# Reshaping an antibody against a minor tail protein

The antibody covers a largely polar patch of a minor tail protein, where loops rich in glycine, serine and threonine and a short helical turn lie beside beta strands. All structures and outcomes here come from computation, not from measurements of binding.

Target: MADLHKRSVQEAVNLSVGGGWSVATVATHGGTSNTDTIHFSLDENTSQIGVYSAVELFFNFATSATDVTVGNDMILPAETLVFIAVPRGLGSTIVFNHLGKGSAGAVRIVEI

Starting Fv: VH: QVQLQQSAAELARPGASVKMSCKASGYTFINYKMHWIKQRPGQGLEWIGYILAEFDFTEYNQKFRDKTTLTADKSSSTAYMQLSSLTSEDSAVYYCARHDQEFSRYDYWGQGTLVTVSA VL: QAVVTQESALTTSPGETVTLTCRSSTGAIDDDYSVNWVQEKPDHLFTGLIGGGFSRVPGVPARFSGSLIGDKAALTITGAQTEDEAIYFCALGYNNIRVFGGGTKLTVL

Folding the sequences together gives this model.
Amino acid sequence: MADLHKRSVQEAVNLSVGGGWSVATVATHGGTSNTDTIHFSLDENTSQIGVYSAVELFFNFATSATDVTVGNDMILPAETLVFIAVPRGLGSTIVFNHLGKGSAGAVRIVEI
Amino acid sequence: QVQLQQSAAELARPGASVKMSCKASGYTFINYKMHWIKQRPGQGLEWIGYILAEFDFTEYNQKFRDKTTLTADKSSSTAYMQLSSLTSEDSAVYYCARHDQEFSRYDYWGQGTLVTVSA
Amino acid sequence: QAVVTQESALTTSPGETVTLTCRSSTGAIDDDYSVNWVQEKPDHLFTGLIGGGFSRVPGVPARFSGSLIGDKAALTITGAQTEDEAIYFCALGYNNIRVFGGGTKLTVL
């Protein structure tokens, strides 16, 4: 049972309901979509993030800041709390890179 | 008061390199992308690329990837651009411009650095 | 790579409304693009005006507004002033990159 990295969005949300968390770091992803990636460094001990975005959000996880590419990266729905497992196997330094679609909107991120 | 102060004009020979600076003040330098833009006489503007000093992250217009190197010094709040293997096509005014990634918006621009490449 | 096209020159009068346009060679500009408008005044004096979501840079007069008109981006100056005489560049942002237009010289007579 080693290969669990392909789960539905609903299953990922259901897995994330663990322990306490602080009020999320709010990053406002302004402007129109597809233009400016925001780079959010994760703590080395973070195993999941909760993400709520006012706009649809393209994203990736990488070992450094990288730009998110429309059409080549994953997308999160707008106005929906989603919990995502952090791919710790990439290394100790992991950055959540994200790029909003459409109008300006806040992105709320909590590390768990 | 946000200010971007660029270094003095450069006169160079073909094949040489030049390195110019853009000193930022009046804001938290690492919180904004610094873009670089080229303007040749009678031409529009060309986007060169940007640096995000927080991560030493750079992105380049593919046209300039082998021509330019963008760096930054966080302690002096200064961005740098180096142009290599200069040709007459590199004669231009080069601007630094602050870009607010949250609003996808240029706001403040430096005064420009003139580079003249003459044989 | 996309070519961004602007009118080379436009003339208006004080108090009139003038609209500058910006077109992409690759297709219609829709709200998935970041459209920036930048003003150049004499001696290479650049200032930002409008950015993504048609947001105005703080301090820019309310007479400047950005919009989409048909398949183009537009900068509208409602009630042009003599000090608005300048060159105006648009920049299209998409997928973390930028392409600038050639600029429109606006004359206010």
């Amino acid at each position: 049972m080693a290969d669990l990295h392909k789960r539905s969005v609903q299953e990922a949300v259901n897995l994330s309901v663990g322990g306490g968390w602080s009020v999320a770091t709010v990053a406002t992803h302004g402007g129109t979509s597809n233009t400016d990636t925001i780079h959010f460094s994760l703590d080395e001990n973070t195993s999941q993030i909760g993400v709520y975005s006012a706009v649809e959000l393209f994203f990736n996880f990488a070992t450094s800041a990288t730009d998110v590419t429309v059409g080549n990266d994953m997308i999160l729905p707008a106005e929906t709390l989603v919990f995502i497992a952090v791919p710790r196997g990439l290394g100790s330094t992991i950055v959540f890179n994200h790029l909003g679609k459409g109008s300006a909107g806040a992105v709320r991120i909590v590390e768990i | 008061q946000v200010q971007l102060q660029q270094s003095a004009a450069e006169l160079a020979r073909p094949g040489a390199s030049v390195k110019m600076s853009c000193k930022a003040s009046g804001y938290t330098f690492i919180n904004y992308k610094m873009h670089w833009i080229k303007q040749r006489p009678g031409q529009g503007l060309e986007w060169i690329g940007y640096i995000l000093a927080e991560f030493d992250f750079t992105e380049y217009n593919q046209k300039f990837r082998d021509k330019t190197t963008l760096t930054a010094d966080k302690s002096s709040s200064t961005a740098y651009m180096q142009l290599s293997s200069l040709t007459s096509e590199d004669s231009a005014v080069y601007y630094c411009a602050r870009h607010d990634q949250e609003f996808s918006r240029y706001d403040y621009w430096g005064q420009g650095t003139l580079v003249t490449v003459s044989a | 790579q996309a070519v961004v096209t602007q009118e080379s020159a436009l003339t208006t009068s004080p108090g009139e409304t003038v609209t500058l346009t910006c077109r992409s060679s690759t297709g219609a500009i829709d709200d998935d693009y970041s459209v920036n408008w930048v003003q150049e005044k004499p001696d290479h004096l650049f200032t930002g005006l409008i950015g993504g979501g048609f947001s105005r840079v703080p301090g820019v007069p309310a007479r400047f507004s950005g919009s989409l008109i048909g398949d183009k981006a537009a900068l509208t100056i409602t009630g042009a002033q003599t000090e608005d005489e300048a060159i105006y560049f648009c920049a299209l942002g998409y997928n973390n990159i930028r392409v600038f237009g050639g600029g429109t010289k606006l004359t206010v007579l």

HC and LC denote the antibody's heavy and light chains, each numbered sequentially. Every mutant is built on and compared with the best design so far, called the working design.

## LC proline in place of Tyr33, threonine in place of Ser34, alanine in place of Gly52 and tyrosine in place of Arg98

The modelled interaction gets weaker, and the replacements are dropped. LC Tyr33 and Gly52 contribute little direct contact, but Ser34 rests against target Thr35 and Arg98 forms a salt bridge with target Asp36. The mutant has no reliable placement. Losing the positive charge may matter, though no single replacement can be blamed.

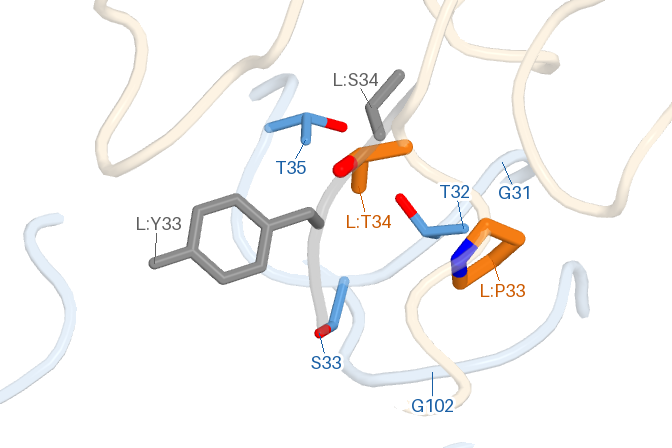
LC threonine in place of Ser34 and proline in place of Tyr33, overlaid on the earlier pose near target Thr32 and Thr35, with old side chains gray, new ones orange and target residues blue. Dashes in these pictures mark polar contacts in a single prediction; some don't hold up in repeat predictions, and the text doesn't count them.

## HC arginine in place of Ser104

This mutant comes out behind in the prediction and is discarded. The CDR-H3 serine hydrogen-bonds to target Asp36. Arginine might seem a natural partner for that acid, yet no dependable complex emerges, perhaps because the long side chain lacks room.

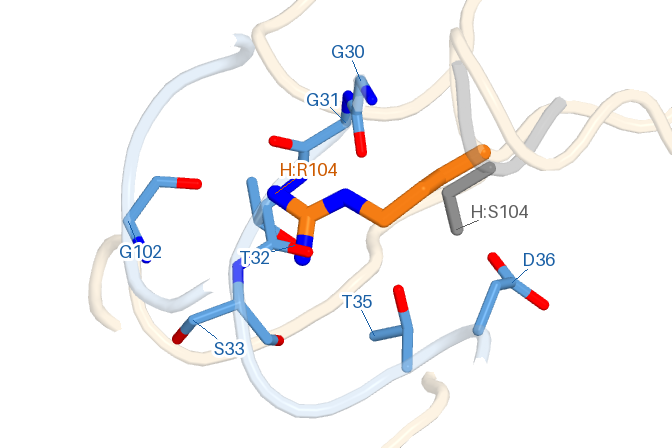
HC arginine in place of Ser104, overlaid on the earlier pose near target Thr35 and Asp36.

## LC proline in place of Arg98

Predicted binding is reduced, so arginine stays. Proline cannot maintain the salt bridge to target Asp36, and it also constrains the CDR-L3 backbone. Either effect could explain why the antibody's position becomes uncertain.

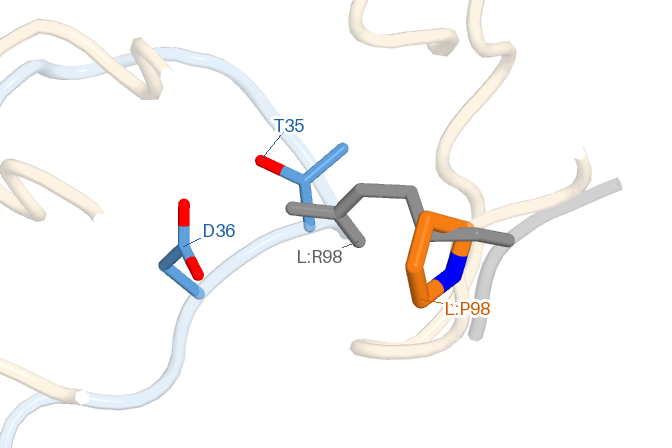
LC proline in place of Arg98, beside target Thr35 and Asp36.

## HC glycine in place of Leu52

The calculation disfavors this replacement, and leucine is retained. In CDR-H2, it lies against target His39. Glycine removes that nonpolar surface and adds flexibility, plausibly explaining why the mutant cannot be placed with confidence.

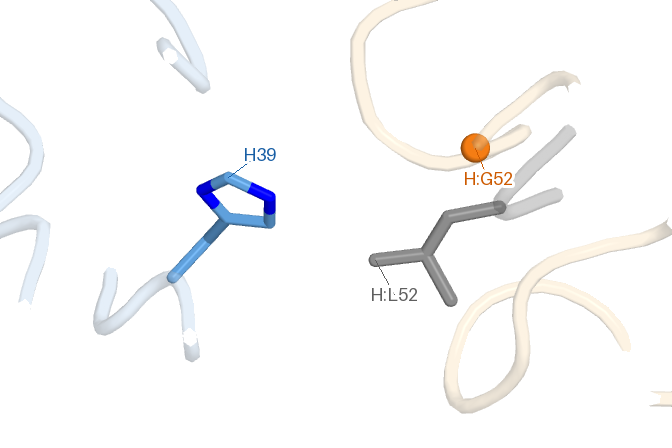
HC glycine in place of Leu52, beside target His39.

## HC phenylalanine in place of Leu52 and tryptophan in place of Ser104; LC asparagine in place of Asp31 and tryptophan in place of Gly93

The set is predicted to be deleterious and is abandoned. HC Leu52 and Ser104 contact target His39 and Asp36, respectively, while LC Asp31 and Gly93 only graze the target. The binding mode becomes unclear. The added aromatic rings may crowd the interface, but their effects cannot be separated.

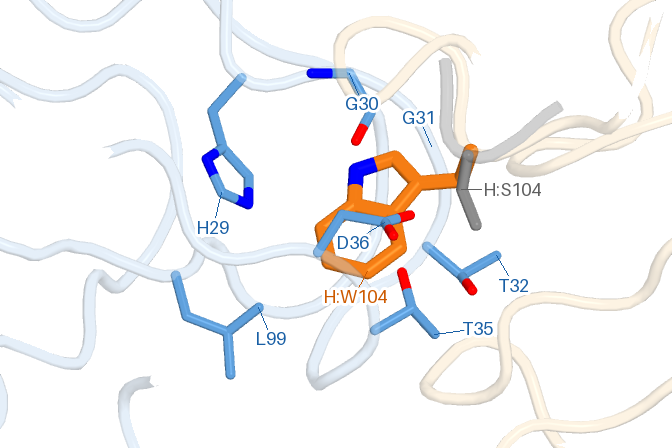
HC tryptophan in place of Ser104, overlaid on the earlier pose near target Thr35 and Asp36.

## HC alanine in place of Leu52; LC glutamate in place of Asp31, methionine in place of Ser34 and tryptophan in place of Gly53

Predicted binding falls, leaving the working design unchanged. Alanine shortens the HC side chain that meets target His39. The LC replacements enlarge residues along target Gly31 to Thr35, where Ser34 makes contact and Asp31 and Gly53 skim the surface. No convincing complex results; lost packing and crowding are both possible causes.

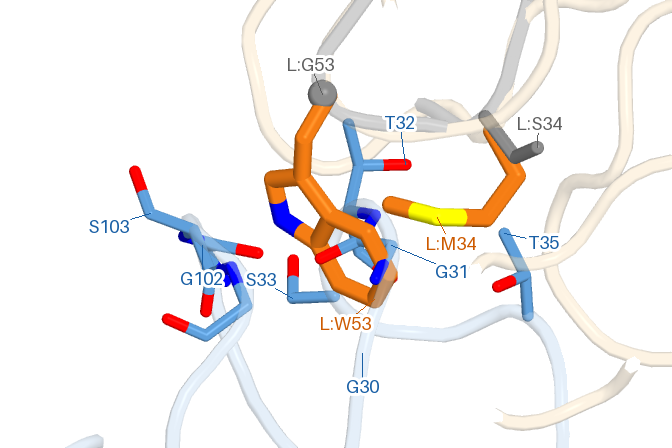
LC tryptophan in place of Gly53 and methionine in place of Ser34, overlaid on the earlier pose near target Gly31, Thr32 and Thr35.

## LC histidine in place of Asn95

The modelled interaction weakens, and histidine is not kept. This CDR-L3 asparagine forms a backbone hydrogen bond with target Asn34 and rests on target Thr69. Histidine could in principle make the same bond, so the contacts do not explain why its placement is unreliable.

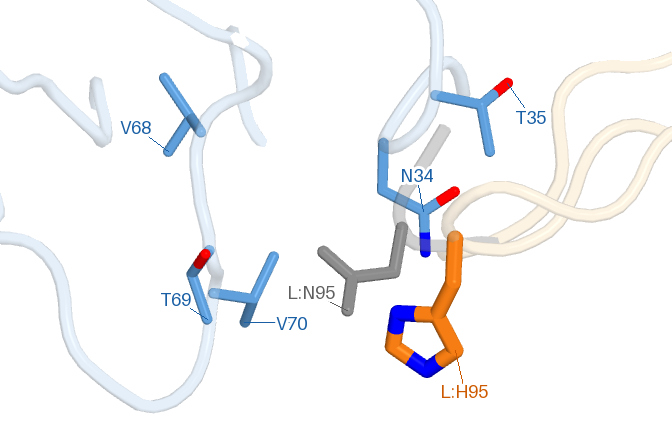
LC histidine in place of Asn95, near target Asn34 and Thr69.

## LC lysine in place of Arg98

Predicted binding improves, and this mutant becomes the working design. Lysine preserves the salt bridge to target Asp36, while LC Ser34 gains a hydrogen bond to target Thr35. The slimmer cation may let neighboring residues settle more favorably.

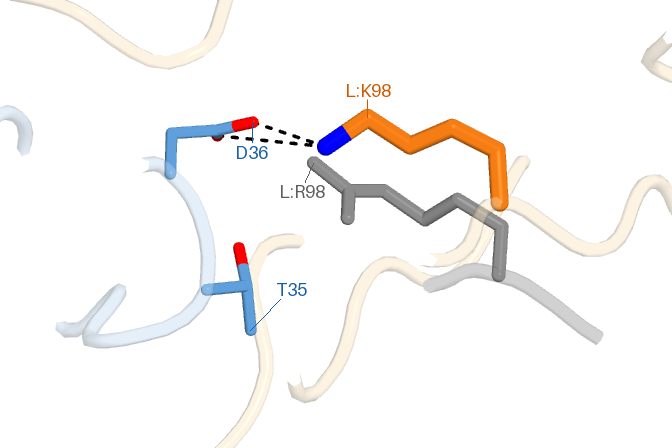
LC lysine in place of Arg98, beside target Thr35 and Asp36.

## HC phenylalanine in place of His99; LC tyrosine in place of Asn95, aspartate in place of Asn96 and arginine in place of Lys98

This mutant comes out far ahead in the prediction, and all its replacements are carried forward. In CDR-H3, Phe99 lies against target Asp36, as histidine did. LC Asn95 had only slight contact in the lysine design, whereas Tyr95 rests on target Thr32 and Val70 and forms backbone hydrogen bonds with Thr32 and Asn34. LC Asp96 gives up the asparagine's hydrogen bonds to target Thr35, Thr37 and Val68 and its contact with Asp67, merely brushing Asn34. The restored LC Arg98 keeps the salt bridge and adds a hydrogen bond to target Thr35.

The antibody also shifts. Target Thr35 leaves LC Ser34, nestles against HC Trp47 and Tyr50, and hydrogen-bonds through its backbone to HC Lys33. The gain may reflect this whole rearrangement and cannot be assigned to one replacement.

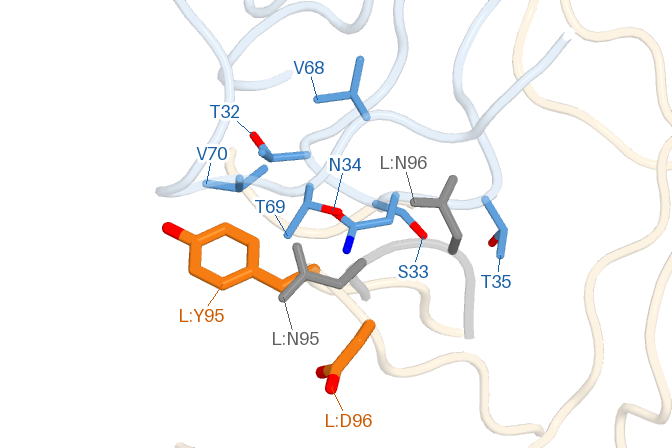
LC tyrosine in place of Asn95 and aspartate in place of Asn96, near target Thr32, Asn34, Thr35 and Val70.

## HC tyrosine in place of Phe57 and glutamate in place of Phe103; LC asparagine in place of Tyr95 and glutamate in place of Asp96

The combination is predicted to be roughly neutral and is not adopted. In CDR-H2, Tyr57 keeps the ring's contacts with target Ala65 to Asp67 and adds a hydrogen bond to the Asp67 backbone. LC Asn95 loses tyrosine's contacts with target Thr32 and Val70 but hydrogen-bonds to Ser33 and Asn34. Both glutamates remain peripheral, like their predecessors.

Elsewhere, HC Tyr50, Phe55 and Ser104 lose contacts with target Asp67, Ser41 and Asp36, respectively. Gains and losses may cancel.

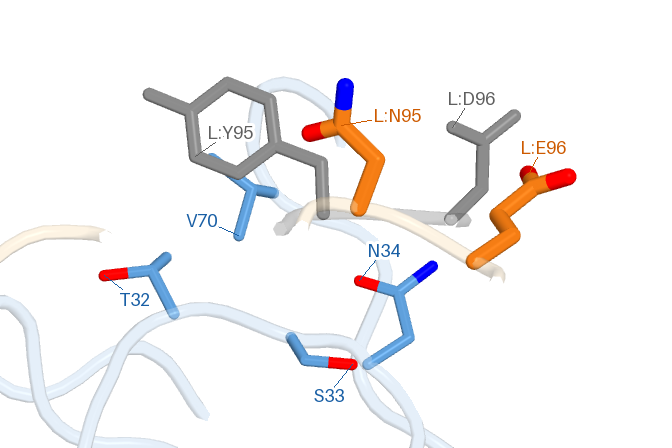
LC asparagine in place of Tyr95 and glutamate in place of Asp96, near target Thr32, Ser33, Asn34 and Val70.

## HC valine in place of Phe57; LC methionine in place of Ser34, leucine in place of Gly93 and leucine in place of Tyr95

The calculation strongly disfavors this mutant, which is set aside. It removes the rings lying on target Ala65 to Asp67 and on Thr32 and Val70. It also removes the LC Ser34 hydroxyl, now bonded to target Asp36, and adds bulk at LC Gly93, near target Ser33. Any of these could account for the poorly defined complex.

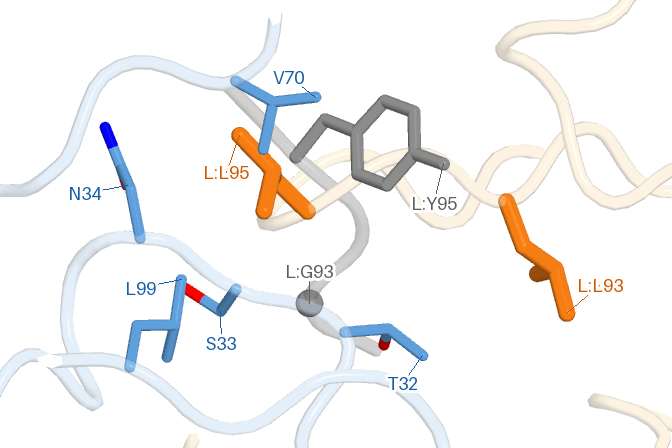
LC leucine in place of both Tyr95 and Gly93, near target Thr32, Ser33 and Val70.

## HC asparagine in place of Phe57

The modelled interaction gets much weaker, so phenylalanine remains. The ring spans target Ala65, Thr66 and Asp67; asparagine keeps only Ala65, despite hydrogen-bonding to its backbone. HC Tyr50, HC Gln101 and LC Asp32 also lose contacts with target His39, Ile38 and Thr32, respectively. A broad ring here appears to steady the wider interface.

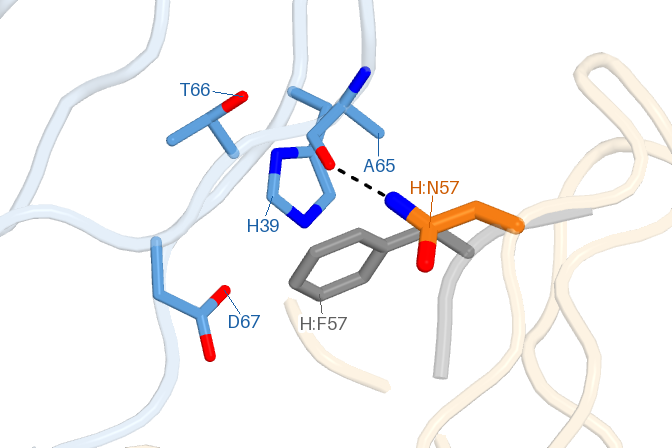
HC asparagine in place of Phe57, beside target Ala65, Thr66 and Asp67.

## HC leucine in place of Lys33; LC glycine in place of Asp31, phenylalanine in place of Gly52 and arginine in place of Tyr95

Predicted binding is sharply reduced, and none of these is kept. In CDR-H1, Lys33 hydrogen-bonds to the backbone of target Thr35 and Thr37, which leucine's side chain cannot do. The mutant also removes the LC side chains resting on target Gly102 and Ser103 (Asp31) and on Thr32 and Val70 (Tyr95), and puts a ring near target Gly30. It finds no trustworthy placement, and the cause cannot be isolated.

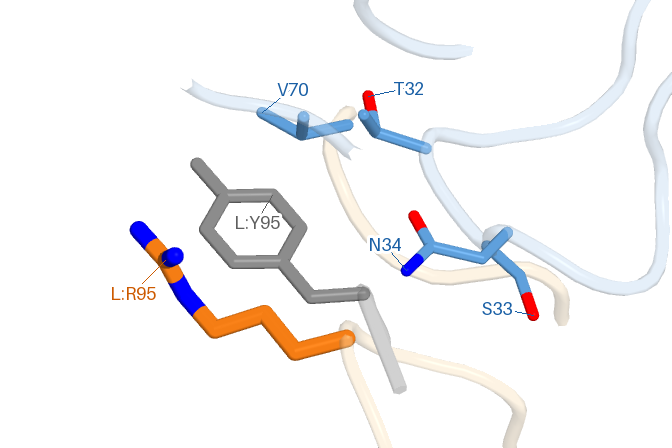
LC arginine in place of Tyr95, overlaid on the earlier pose near target Thr32, Asn34 and Val70.

## HC isoleucine in place of Phe55

This mutant falls far behind in the prediction and is dropped. The CDR-H2 phenylalanine covers target His39, Ser41, Ala65 and Val95. With isoleucine the docking becomes uncertain, suggesting that this patch needs the ring's reach and flat shape as well as hydrophobicity.

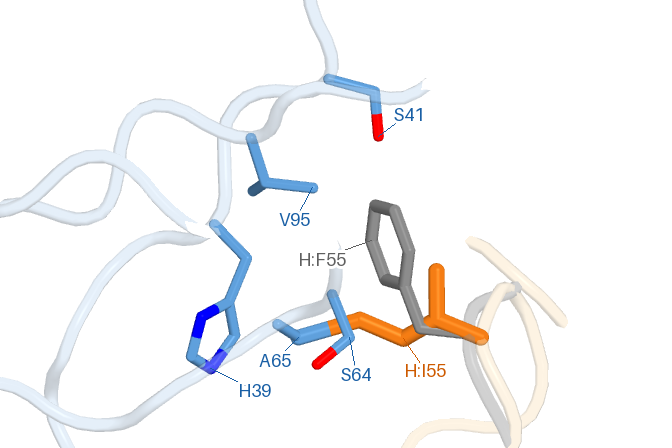
HC isoleucine in place of Phe55, near target His39, Ser41, Ala65 and Val95.

## LC histidine in place of Tyr94

The modelled interaction gets stronger, and histidine is kept. Either CDR-L3 ring only brushes target Thr32 and Ser33. However, HC Glu102 gains a hydrogen bond with target His29, and LC Asp31 gains a backbone bond with target Gly31. The benefit is probably indirect, with the smaller ring letting nearby loops fit more closely.

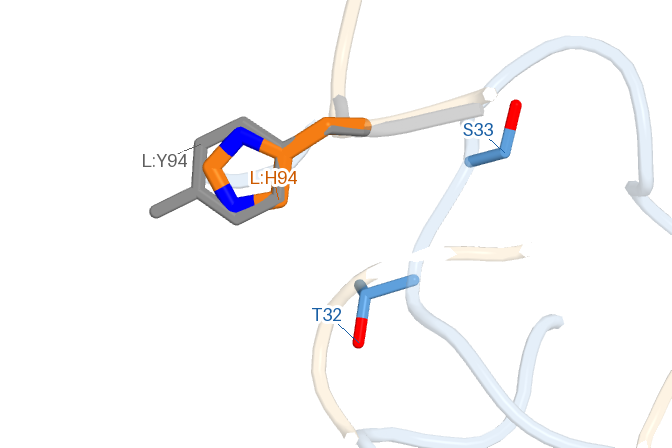
LC histidine in place of Tyr94, beside target Thr32 and Ser33.

## The resulting design and the target's preferences

That last mutant is the best overall, with a confidently modelled interface and predicted binding far above the start. It carries HC Phe99 and LC His94, Tyr95 and Asp96, with LC position 98 back to arginine.

Final Fv: VH: QVQLQQSAAELARPGASVKMSCKASGYTFINYKMHWIKQRPGQGLEWIGYILAEFDFTEYNQKFRDKTTLTADKSSSTAYMQLSSLTSEDSAVYYCARFDQEFSRYDYWGQGTLVTVSA VL: QAVVTQESALTTSPGETVTLTCRSSTGAIDDDYSVNWVQEKPDHLFTGLIGGGFSRVPGVPARFSGSLIGDKAALTITGAQTEDEAIYFCALGHYDIRVFGGGTKLTVL

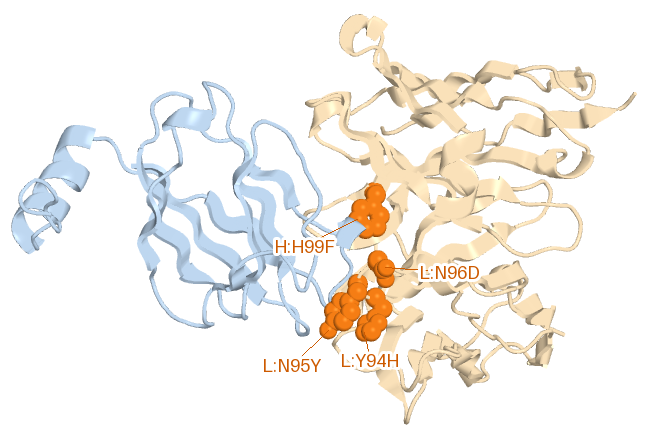
The final complex, with the target pale blue, the antibody pale orange and side chains that differ from the start as orange spheres.

The predictions favor a positive charge at LC 98 facing target Asp36, with either lysine or arginine serving, depending on its neighbors. They favor aromatic rings at HC 55 and 57 over the target surface around Ala65, and leucine at HC 52 against target His39.

Along target His29 to Thr37, the favored design relies heavily on hydrogen bonds, many to backbone atoms, involving HC Lys33 and LC Asp31, Asp32, Ser34 and Tyr95. Histidine is preferred to tyrosine at LC 94, whereas HC Phe99 and LC Tyr95 and Asp96 are supported only as a group.

The calculations argue against proline at LC 98, histidine at LC 95, glycine at HC 52 and loss of either CDR-H2 phenylalanine's aromatic character. They also discourage large side chains at HC Ser104 and, on the less direct evidence of combined replacements, at LC Ser34, Gly52, Gly53 and Gly93.